Side-chain changes in a minibinder against a CGNR zinc finger protein

The target was a zinc finger CGNR domain-containing protein from Actinomycetes, and the sequence used may represent just one domain of it.

Target sequence: MPTITTRTDQEASVPAPAAALVDLLNSRAYAIHADKLDNPELVTDLLRPFGQEDGEPSPRRLDLVRALRADLMDLVAAGDPADAAQDWAAFTGRTSSVTFQQDFSTPGHVRLRQVSGDPVVGGITLDVAALVTAGTWSRLRICANDVCRRVFYDTTRSRTRRWHSYEICGNRNNVAAYRARTARSSATPDAQH

Starting sequence of the 94-residue helical minibinder: SVLEELRAILREIQRHPYGPAGERAMDELRGMLYEQLDGLEQAIRERTRQVAAAQAAGDTERAARLQAELYALEEAYEQFTGLLGQLKDFKRSL

Computed backbone of the complex, before any changes:
């Protein structure tokens, strides 16, 4: 169960499954960023949260991960799972290569033991399941600044964050405010929002 | 280059960050970075439209030239957002 810590006027931390998925989704090629799955110096550490062992991932694993990443980008773009039921139903078919067996053999505990499919694809699938089960999938968003295109996880209480960084991507009117301030002998402080 | 000038300004701020002069210098650098980012965003959006139009017209030579220009603008955008991030991180460290 992911733990969200709430403090006075501070955002909660990003749960580990979400952080791993954000890094995976942002590993895609976009703008000047090359695909990190193509970089042998980065790829093993990128996949390690999903169960990647030391050494390079196989080409077959990478093909599977690329396909899954593309599917997940579509699911993030679709928004609230309740509004995308057909896409999520199709996702079940696309993850059919990984299967799990419940294991109650340790009293007071249950594990999902993977039975089939690539372990890293399984790890990604379990992290997706964790966010869906927690009701937090819709916190994964693409930055509203279309030049940026980064995926982020919205930690705000009201789920209202639109940019991966307000200061970098959302503060478009600062040029006008800056020019108005520098054109007058006195500046109006802190007129944001 | 404008980028190297703004990097030099950040380095000077880091040597003398305190007091009203330091606060003004950080505010001024942030404003200059926002001005650069706003211009780059507009240029990137325009070049993106121009690449799409050249591709639709089958003008492969023009599309390739515009794509190179777009890549350079996006590279600059990443450099200025990086510098803005450095300013943010430095201000937080004070």
């Amino acid at each position: 169960m992911p733990t969200i810590t709430t403090r006075t006027d501070q955002e909660a931390s990003v749960p580990a499954p979400a952080a791993a998925l954000v890094d995976l989704l942002n590993s895609r090629a976009y703008a000047i960023h090359a695909d990190k799955l193509d970089n042998p110096e980065l790829v093993t550490d990128l996949l390690r949260p999903f169960g990647q062992e030391d050494g390079e991932p196989s080409p077959r694993r990478l093909d599977l991960v690329r396909a899954l990443r593309a599917d997940l980008m579509d699911l993030v773009a679709a928004g609230d799972p309740a509004d995308a039921a057909q896409d999520w139903a199709a996702f079940t078919g696309r993850t059919s290569s990984v299967t799990f067996q419940q294991d109650f053999s340790t009293p007071g505990h249950v594990r999902l033991r993977q039975v089939s499919g690539d372990p890293v694809v399984g790890g990604i699938t379990l992290d997706v399941a964790a966010l869906v089960t927690a009701g937090t999938w819709s916190r994964l968003r693409i930055c509203a600044n279309d030049v940026c295109r980064r995926v982020f996880y919205d930690t705000t209480r009201s789920r209202t964050r639109r940019w991966h960084s307000y200061e970098i991507c959302g503060n478009r009117n600062n040029v006008a405010a800056y020019r108005a301030r520098t054109a007058r002998s006195s500046a109006t402080p802190d007129a944001q929002h | 280059s404008v980028l190297e000038e703004l990097r030099a300004i950040l380095r000077e701020i880091q040597r003398h960050p305190y007091g009203p002069a330091g606060e003004r210098a950080m505010d001024e650098l942030r404003g200059m970075l926002y001005e650069q980012l706003d211009g780059l965003e507009q240029a990137i959006r325009e070049r993106t439209r121009q690449v799409a139009a050249a591709q639709a017209a089958g003008d492969t030579e023009r599309a390739a030239r515009l794509q190179a220009e777009l890549y350079a603008l996006e590279e600059a955008y990443e450099q200025f957002t990086g510098l803005l991030g450095q300013l943010k991180d430095f201000k937080r460290s004070l």

The site combined loops and helices of the target. One loop supplied A31, I32 and H33, and another ran from N145 to R149, with hydrophobic V147 beside acidic D146. A mostly helical stretch from E167 to R181 added I168, V175, Y178 and several arginines. The binder faced this surface with its second and third helices.

All structures and binding effects here were model predictions, and experiments might show otherwise. Each mutant was compared with the parent sequence, meaning the best design up to that point. Mutations always refer to binder positions.

The first mutation, K88I, replaced a helix 3 lysine that lay against target E167. The binder with K88I was predicted to outbind the parent sequence by a wide margin, and the mutation was carried forward. Isoleucine lay against the same glutamate, so the contacts alone did not explain the gain. A compact hydrophobic side chain may have fitted the glutamate's carbon stem better than a flexible lysine, which had formed no salt bridge despite its opposite charge.

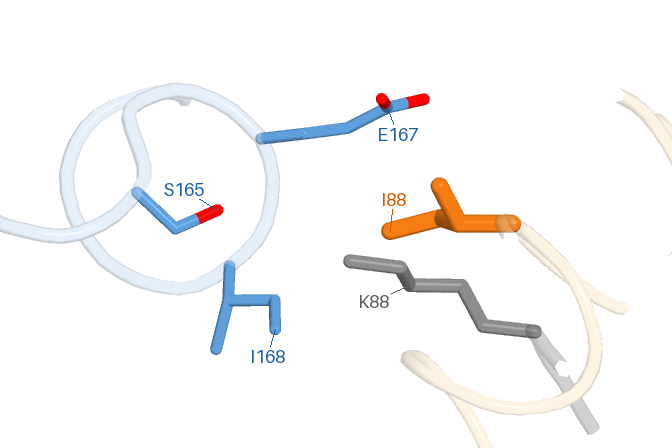
K88I with target S165, E167 and I168, showing the old side chain in gray, the new one in orange and target residues in blue. The close-ups each come from a single predicted structure, whose polar contacts are dashed; only those that persist from model to model count as bonds in the text.

R45S changed a helix 2 arginine that rested on target D146 and V147 and formed a salt bridge with D146. Computed scoring against the target placed this mutant far below the parent sequence. Serine made no lasting contact with the target, probably because it had neither the reach nor the positive charge of arginine.

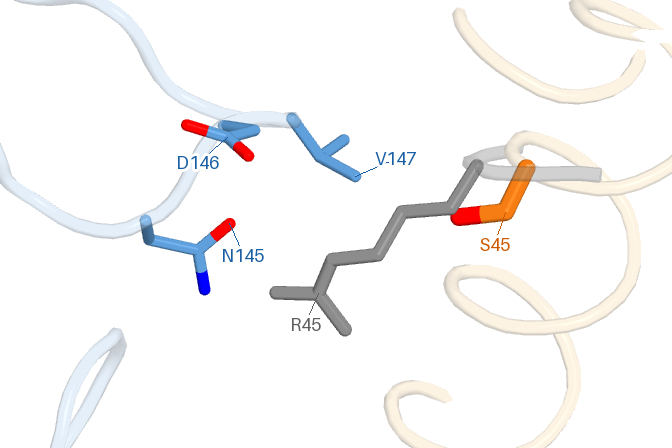
R45S beside target N145, D146 and V147.

D38I exchanged a helix 2 aspartate that sat against target V175. In terms of predicted binding, it made the binder far inferior to the parent sequence. The mutant could not be placed reliably on the target, so its contacts were unknown. Isoleucine might seem a natural partner for valine, but target R172 and R179 were also close, and they plausibly favored a negative charge here.

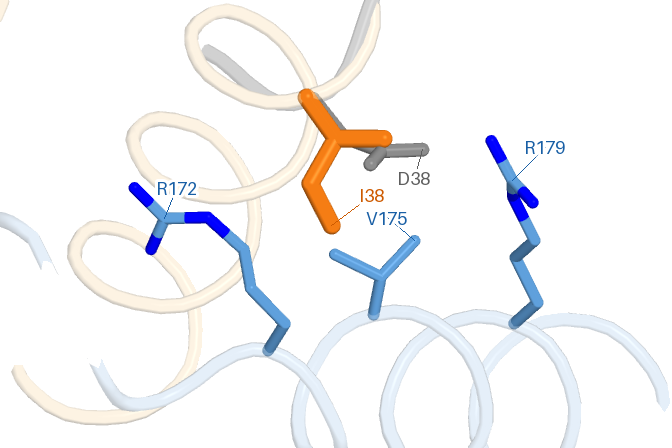
D38I overlaid on the parent's pose, with target R172, V175 and R179.

E28D shortened a helix 2 glutamate that only grazed target Y178. There was reason to expect binding to be neither stronger nor weaker, and E28 was retained. The aspartate skimmed target Y178 and R181, while binder M32 lost its contact with Y178. Such a peripheral position seemed to accept either length of acid.

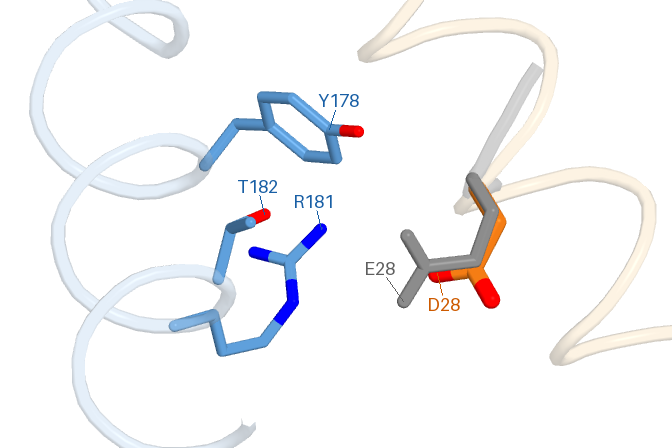
E28D near target Y178, R181 and T182.

L37I/E75Y altered both interface helices. Binder L37 in helix 2 had brushed target I168, and binder E75 in helix 3 had brushed target I32. Predicted binding improved, and both mutations entered the parent sequence. The new isoleucine had only marginal contact with target R172, whereas the tyrosine settled against target I32. An aromatic ring covering that hydrophobic side chain was a plausible benefit, but neither mutation was tried alone, so the credit belonged to the pair.

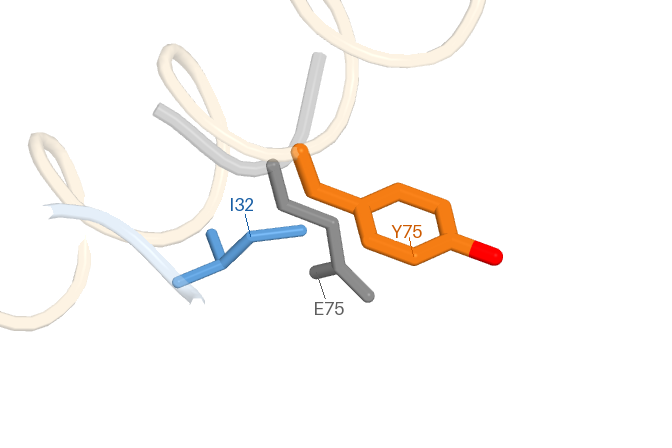
E75Y next to target I32.

R92K swapped one basic residue for another in helix 3, where the arginine just reached target E167. Following this mutation, the binder was expected to bind about as tightly as the parent sequence, which stayed unchanged. Lysine had no persistent target contact, suggesting that the arginine's faint one had contributed little.

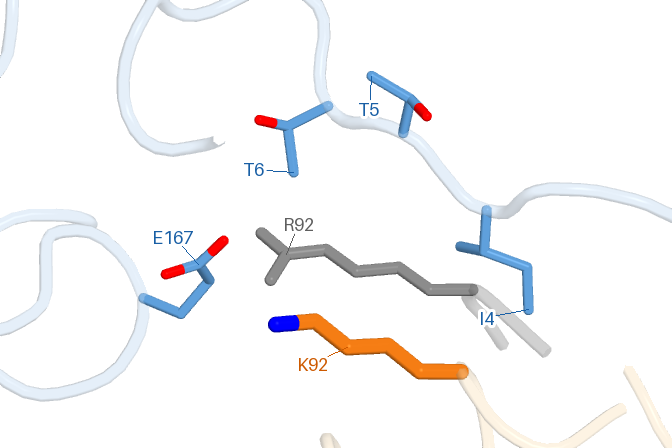
R92K with target I4, T5, T6 and E167.

E41P replaced a helix 2 glutamate that hydrogen-bonded to target N145, leaned on V147 and formed a salt bridge with R172. The binder with E41P was predicted to underperform the parent sequence severely. Proline kept only the V147 contact. Elsewhere, binder R45 came off target V147, while binder Y34 and Y77 gained hydrogen bonds to target N174 and N145, respectively. These apparently could not make up for the missing carboxylate, and proline, which lacks a backbone amide hydrogen, may also have distorted the helix.

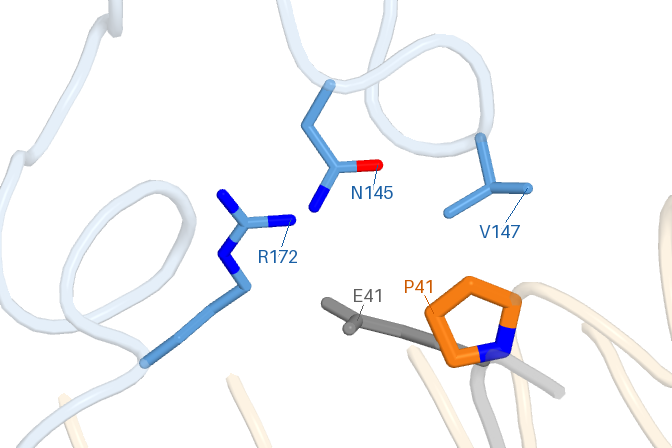
E41P among target N145, V147 and R172.

D38E lengthened the aspartate that, in the current parent sequence, touched target V175 and formed a salt bridge with R179. Computed scoring put this mutant about level with the parent sequence, and D38 stayed. Glutamate preserved the salt bridge but gave up the V175 contact, and binder E35 no longer rested on target Y178. Read alongside D38I, this suggested that charge mattered more at position 38 than a close fit to the valine.

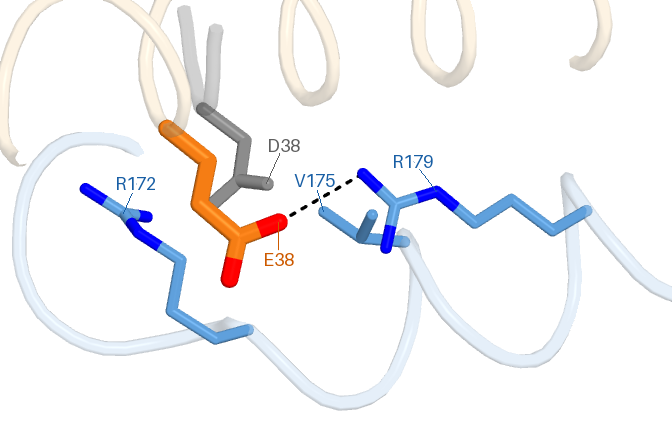
D38E facing target R172, V175 and R179.

M32I/Y34L changed two helix 2 residues. Binder M32 lay on target Y178, while binder Y34 hydrogen-bonded to the backbone of target E167 and nestled against N174 and V175. In modelled binding, the mutant was on par with the parent sequence and was not adopted. The isoleucine only grazed target Y178, and the leucine sat loosely near target E167, N171, R172, N174 and V175. Binder I88 gained a contact with target I168, which may have compensated, or the lost interactions may simply have been worth little.

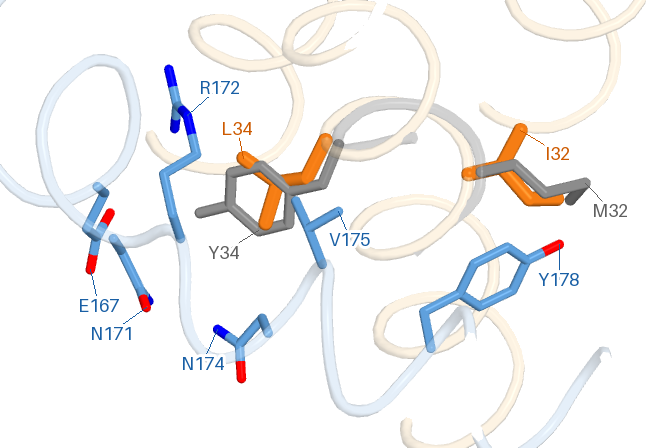
M32I/Y34L with target E167, N171, R172, N174, V175 and Y178.

G31P/Y71T replaced a helix 2 glycine that scarcely met target Y178 and a helix 3 tyrosine that covered target I32. The predictions gave reason to expect little change in binding, and neither mutation was kept. Proline pressed against target Y178, threonine hardly reached target I32, and binder Y34 slipped off target N174 and V175. A gain at one end of the site might have balanced losses elsewhere, though the pair left this unresolved.

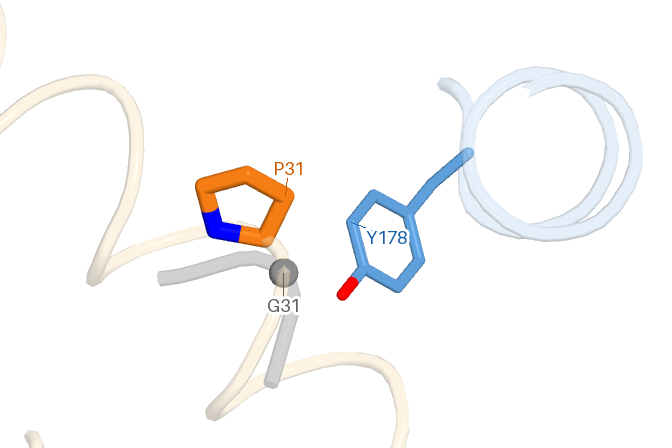
G31P beside target Y178.

R45D reversed the charge of the arginine that paired with target D146 and lay across V147. Predicted binding worsened sharply. The aspartate kept only a glancing contact with V147, and binder M32 left target Y178. Repulsion from D146 may have contributed, but neutral serine had also fared badly, so losing the long, positive side chain was the simplest explanation for both.

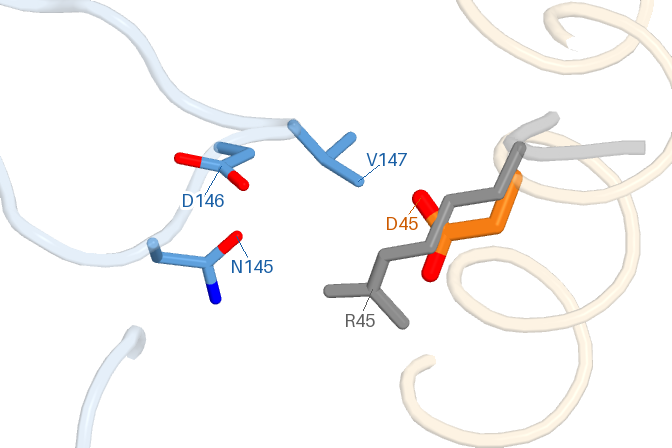
R45D with target N145, D146 and V147.

G31V added a branched side chain where glycine had made minimal contact with target Y178. Following G31V, the binder was predicted to hold the target about as tightly as the parent sequence, so glycine remained. Valine rested on Y178, but binder M32 and E35 lost their contacts with that ring. Binder Y34 also traded its contact with target N174 for a hydrogen bond to N171. The mutation seemed to redistribute contacts without a net benefit.

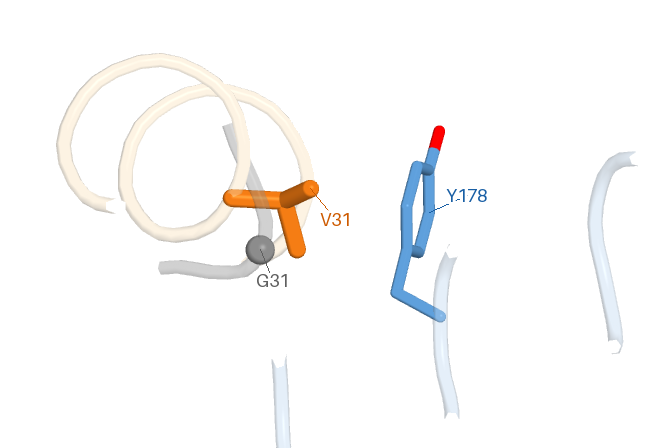
G31V next to target Y178.

I37Y put a large aromatic residue in place of the helix 2 isoleucine that lightly touched target R172. The binder with I37Y was predicted to underperform the parent sequence. Yet tyrosine hydrogen-bonded to the backbone of target E167 and I168 and lay against I168, and binder D38 gained a salt bridge to target R172. The contacts therefore did not explain the result. Fitting the ring and burying its hydroxyl may have cost more than the new interactions returned.

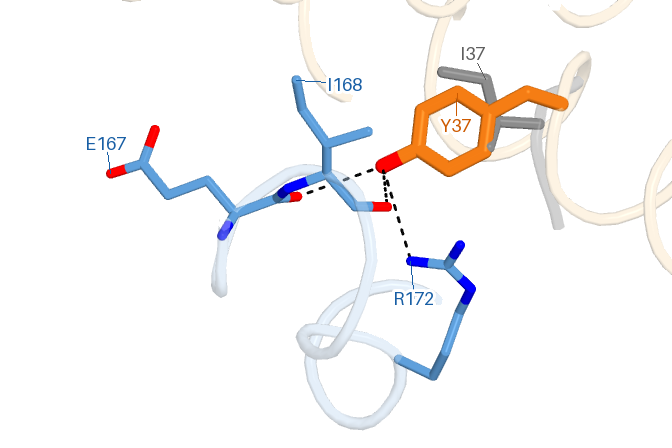
I37Y among target E167, I168 and R172.

E35N/Y77H changed a helix 2 glutamate that contacted target Y178 and R179, forming a salt bridge with the latter, and a helix 3 tyrosine seated on target V147. Computed scoring placed the mutant roughly level with the parent sequence, and it was set aside. Asparagine still met Y178 and now hydrogen-bonded to R179, while histidine stayed on V147. Binder Y34 gained a hydrogen bond to target N171 and lost its contacts with N174 and V175. Each replacement may have preserved enough of its predecessor's role.

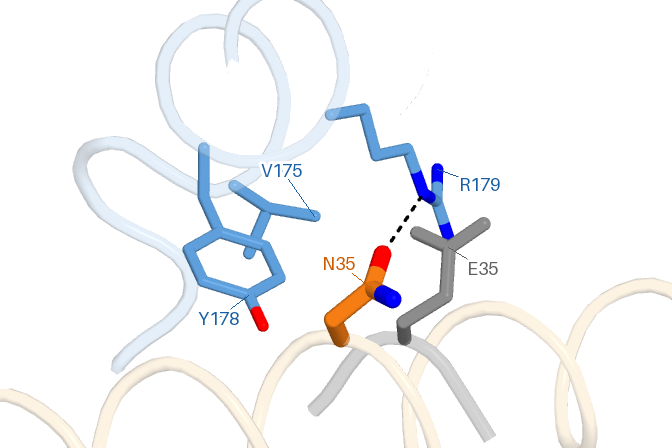
E35N near target V175, Y178 and R179.

E41D/E78Y shortened the glutamate that engaged target N145, V147 and R172, and replaced a helix 3 glutamate that lay against target I32 and H33 and hydrogen-bonded to H33. In terms of predicted binding, the pair left the binder far inferior to the parent sequence. No dependable bound arrangement emerged. Aspartate may have fallen short of its partners, or tyrosine may have crowded the target loop, but the two effects could not be separated.

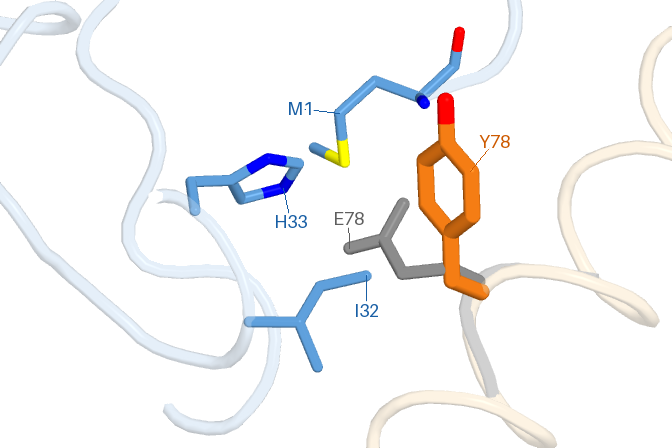
E78Y overlaid on the parent's pose, with target M1, I32 and H33.

R30Q removed the charge from a helix 2 position that just brushed target N174. There was reason to expect binding of much the same strength, and R30 was retained. Glutamine found no stable partner on the target. Binder Y34 gained a hydrogen bond to target N171, while binder M32 and E35 drew away from target Y178. Position 30 appeared to contribute little directly.

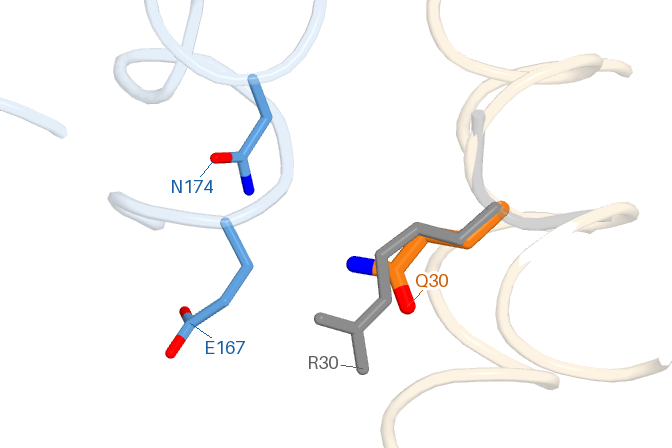
R30Q with target E167 and N174.

Y77W enlarged the helix 3 aromatic residue that sat on target V147. Predicted binding improved, and the mutation was carried forward. Tryptophan kept the V147 contact and extended onto target C148 and C169. Its broader ring system probably covered nonpolar surface that tyrosine and histidine had left open.

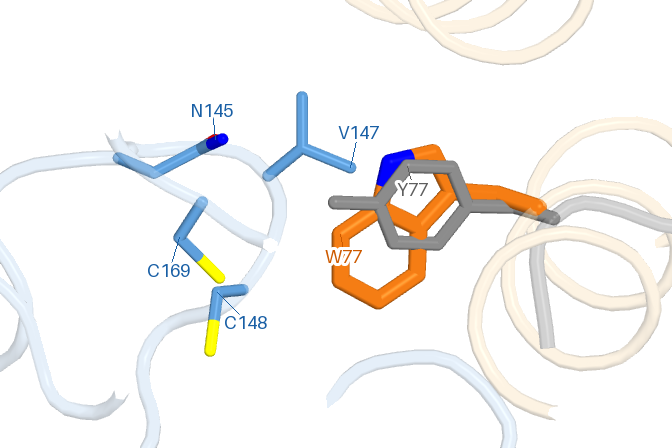
Y77W beside target N145, V147, C148 and C169.

The best design overall carried L37I/E75Y/W77 in place of the original residues at those positions, together with K88I, making it the L37I/E75Y/Y77W/K88I mutant. It was predicted to bind far better than the starting design, and its interface was modelled with confidence.

Final sequence: SVLEELRAILREIQRHPYGPAGERAMDELRGMLYEQIDGLEQAIRERTRQVAAAQAAGDTERAARLQAELYALEYAWEQFTGLLGQLIDFKRSL

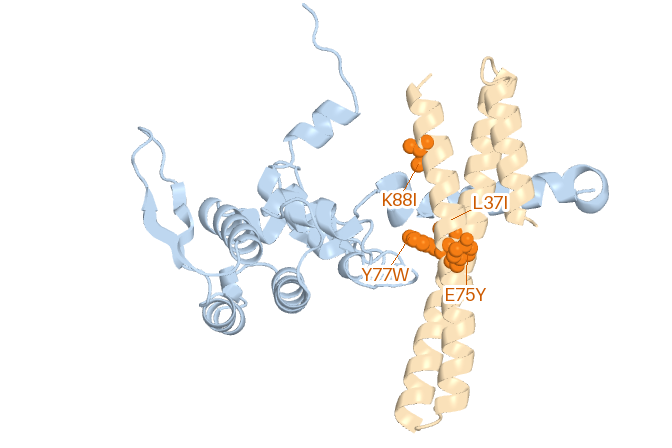
The final complex, with the target in pale blue, the binder in pale orange and side chains that differ from the start as orange spheres.

The predictions favored a binder with well-matched charges along helix 2: arginine at 45 for target D146 and V147, glutamate at 41 for target N145 and R172, and either acid at 38 for target R179. On helix 3 they favored hydrophobic coverage, with tryptophan at 77 over target V147, C148 and C169 and isoleucine at 88 against target E167. Tyrosine at 75, lying on target I32, was favored together with isoleucine at 37. Binder I44, E74, E78, T81 and L84 also lined the final interface, but none was varied alone.

Binder positions 28, 30, 31, 32, 34, 35, 71 and 92 tolerated the replacements tried, some only as pairs, and shifting contacts around target Y178 brought no predicted gain. The changes to avoid, by these predictions, were a short neutral or acidic residue at 45, a hydrophobic replacement such as isoleucine at 38, proline at 41, the E41D/E78Y combination and, less severely, a bulky tyrosine at 37.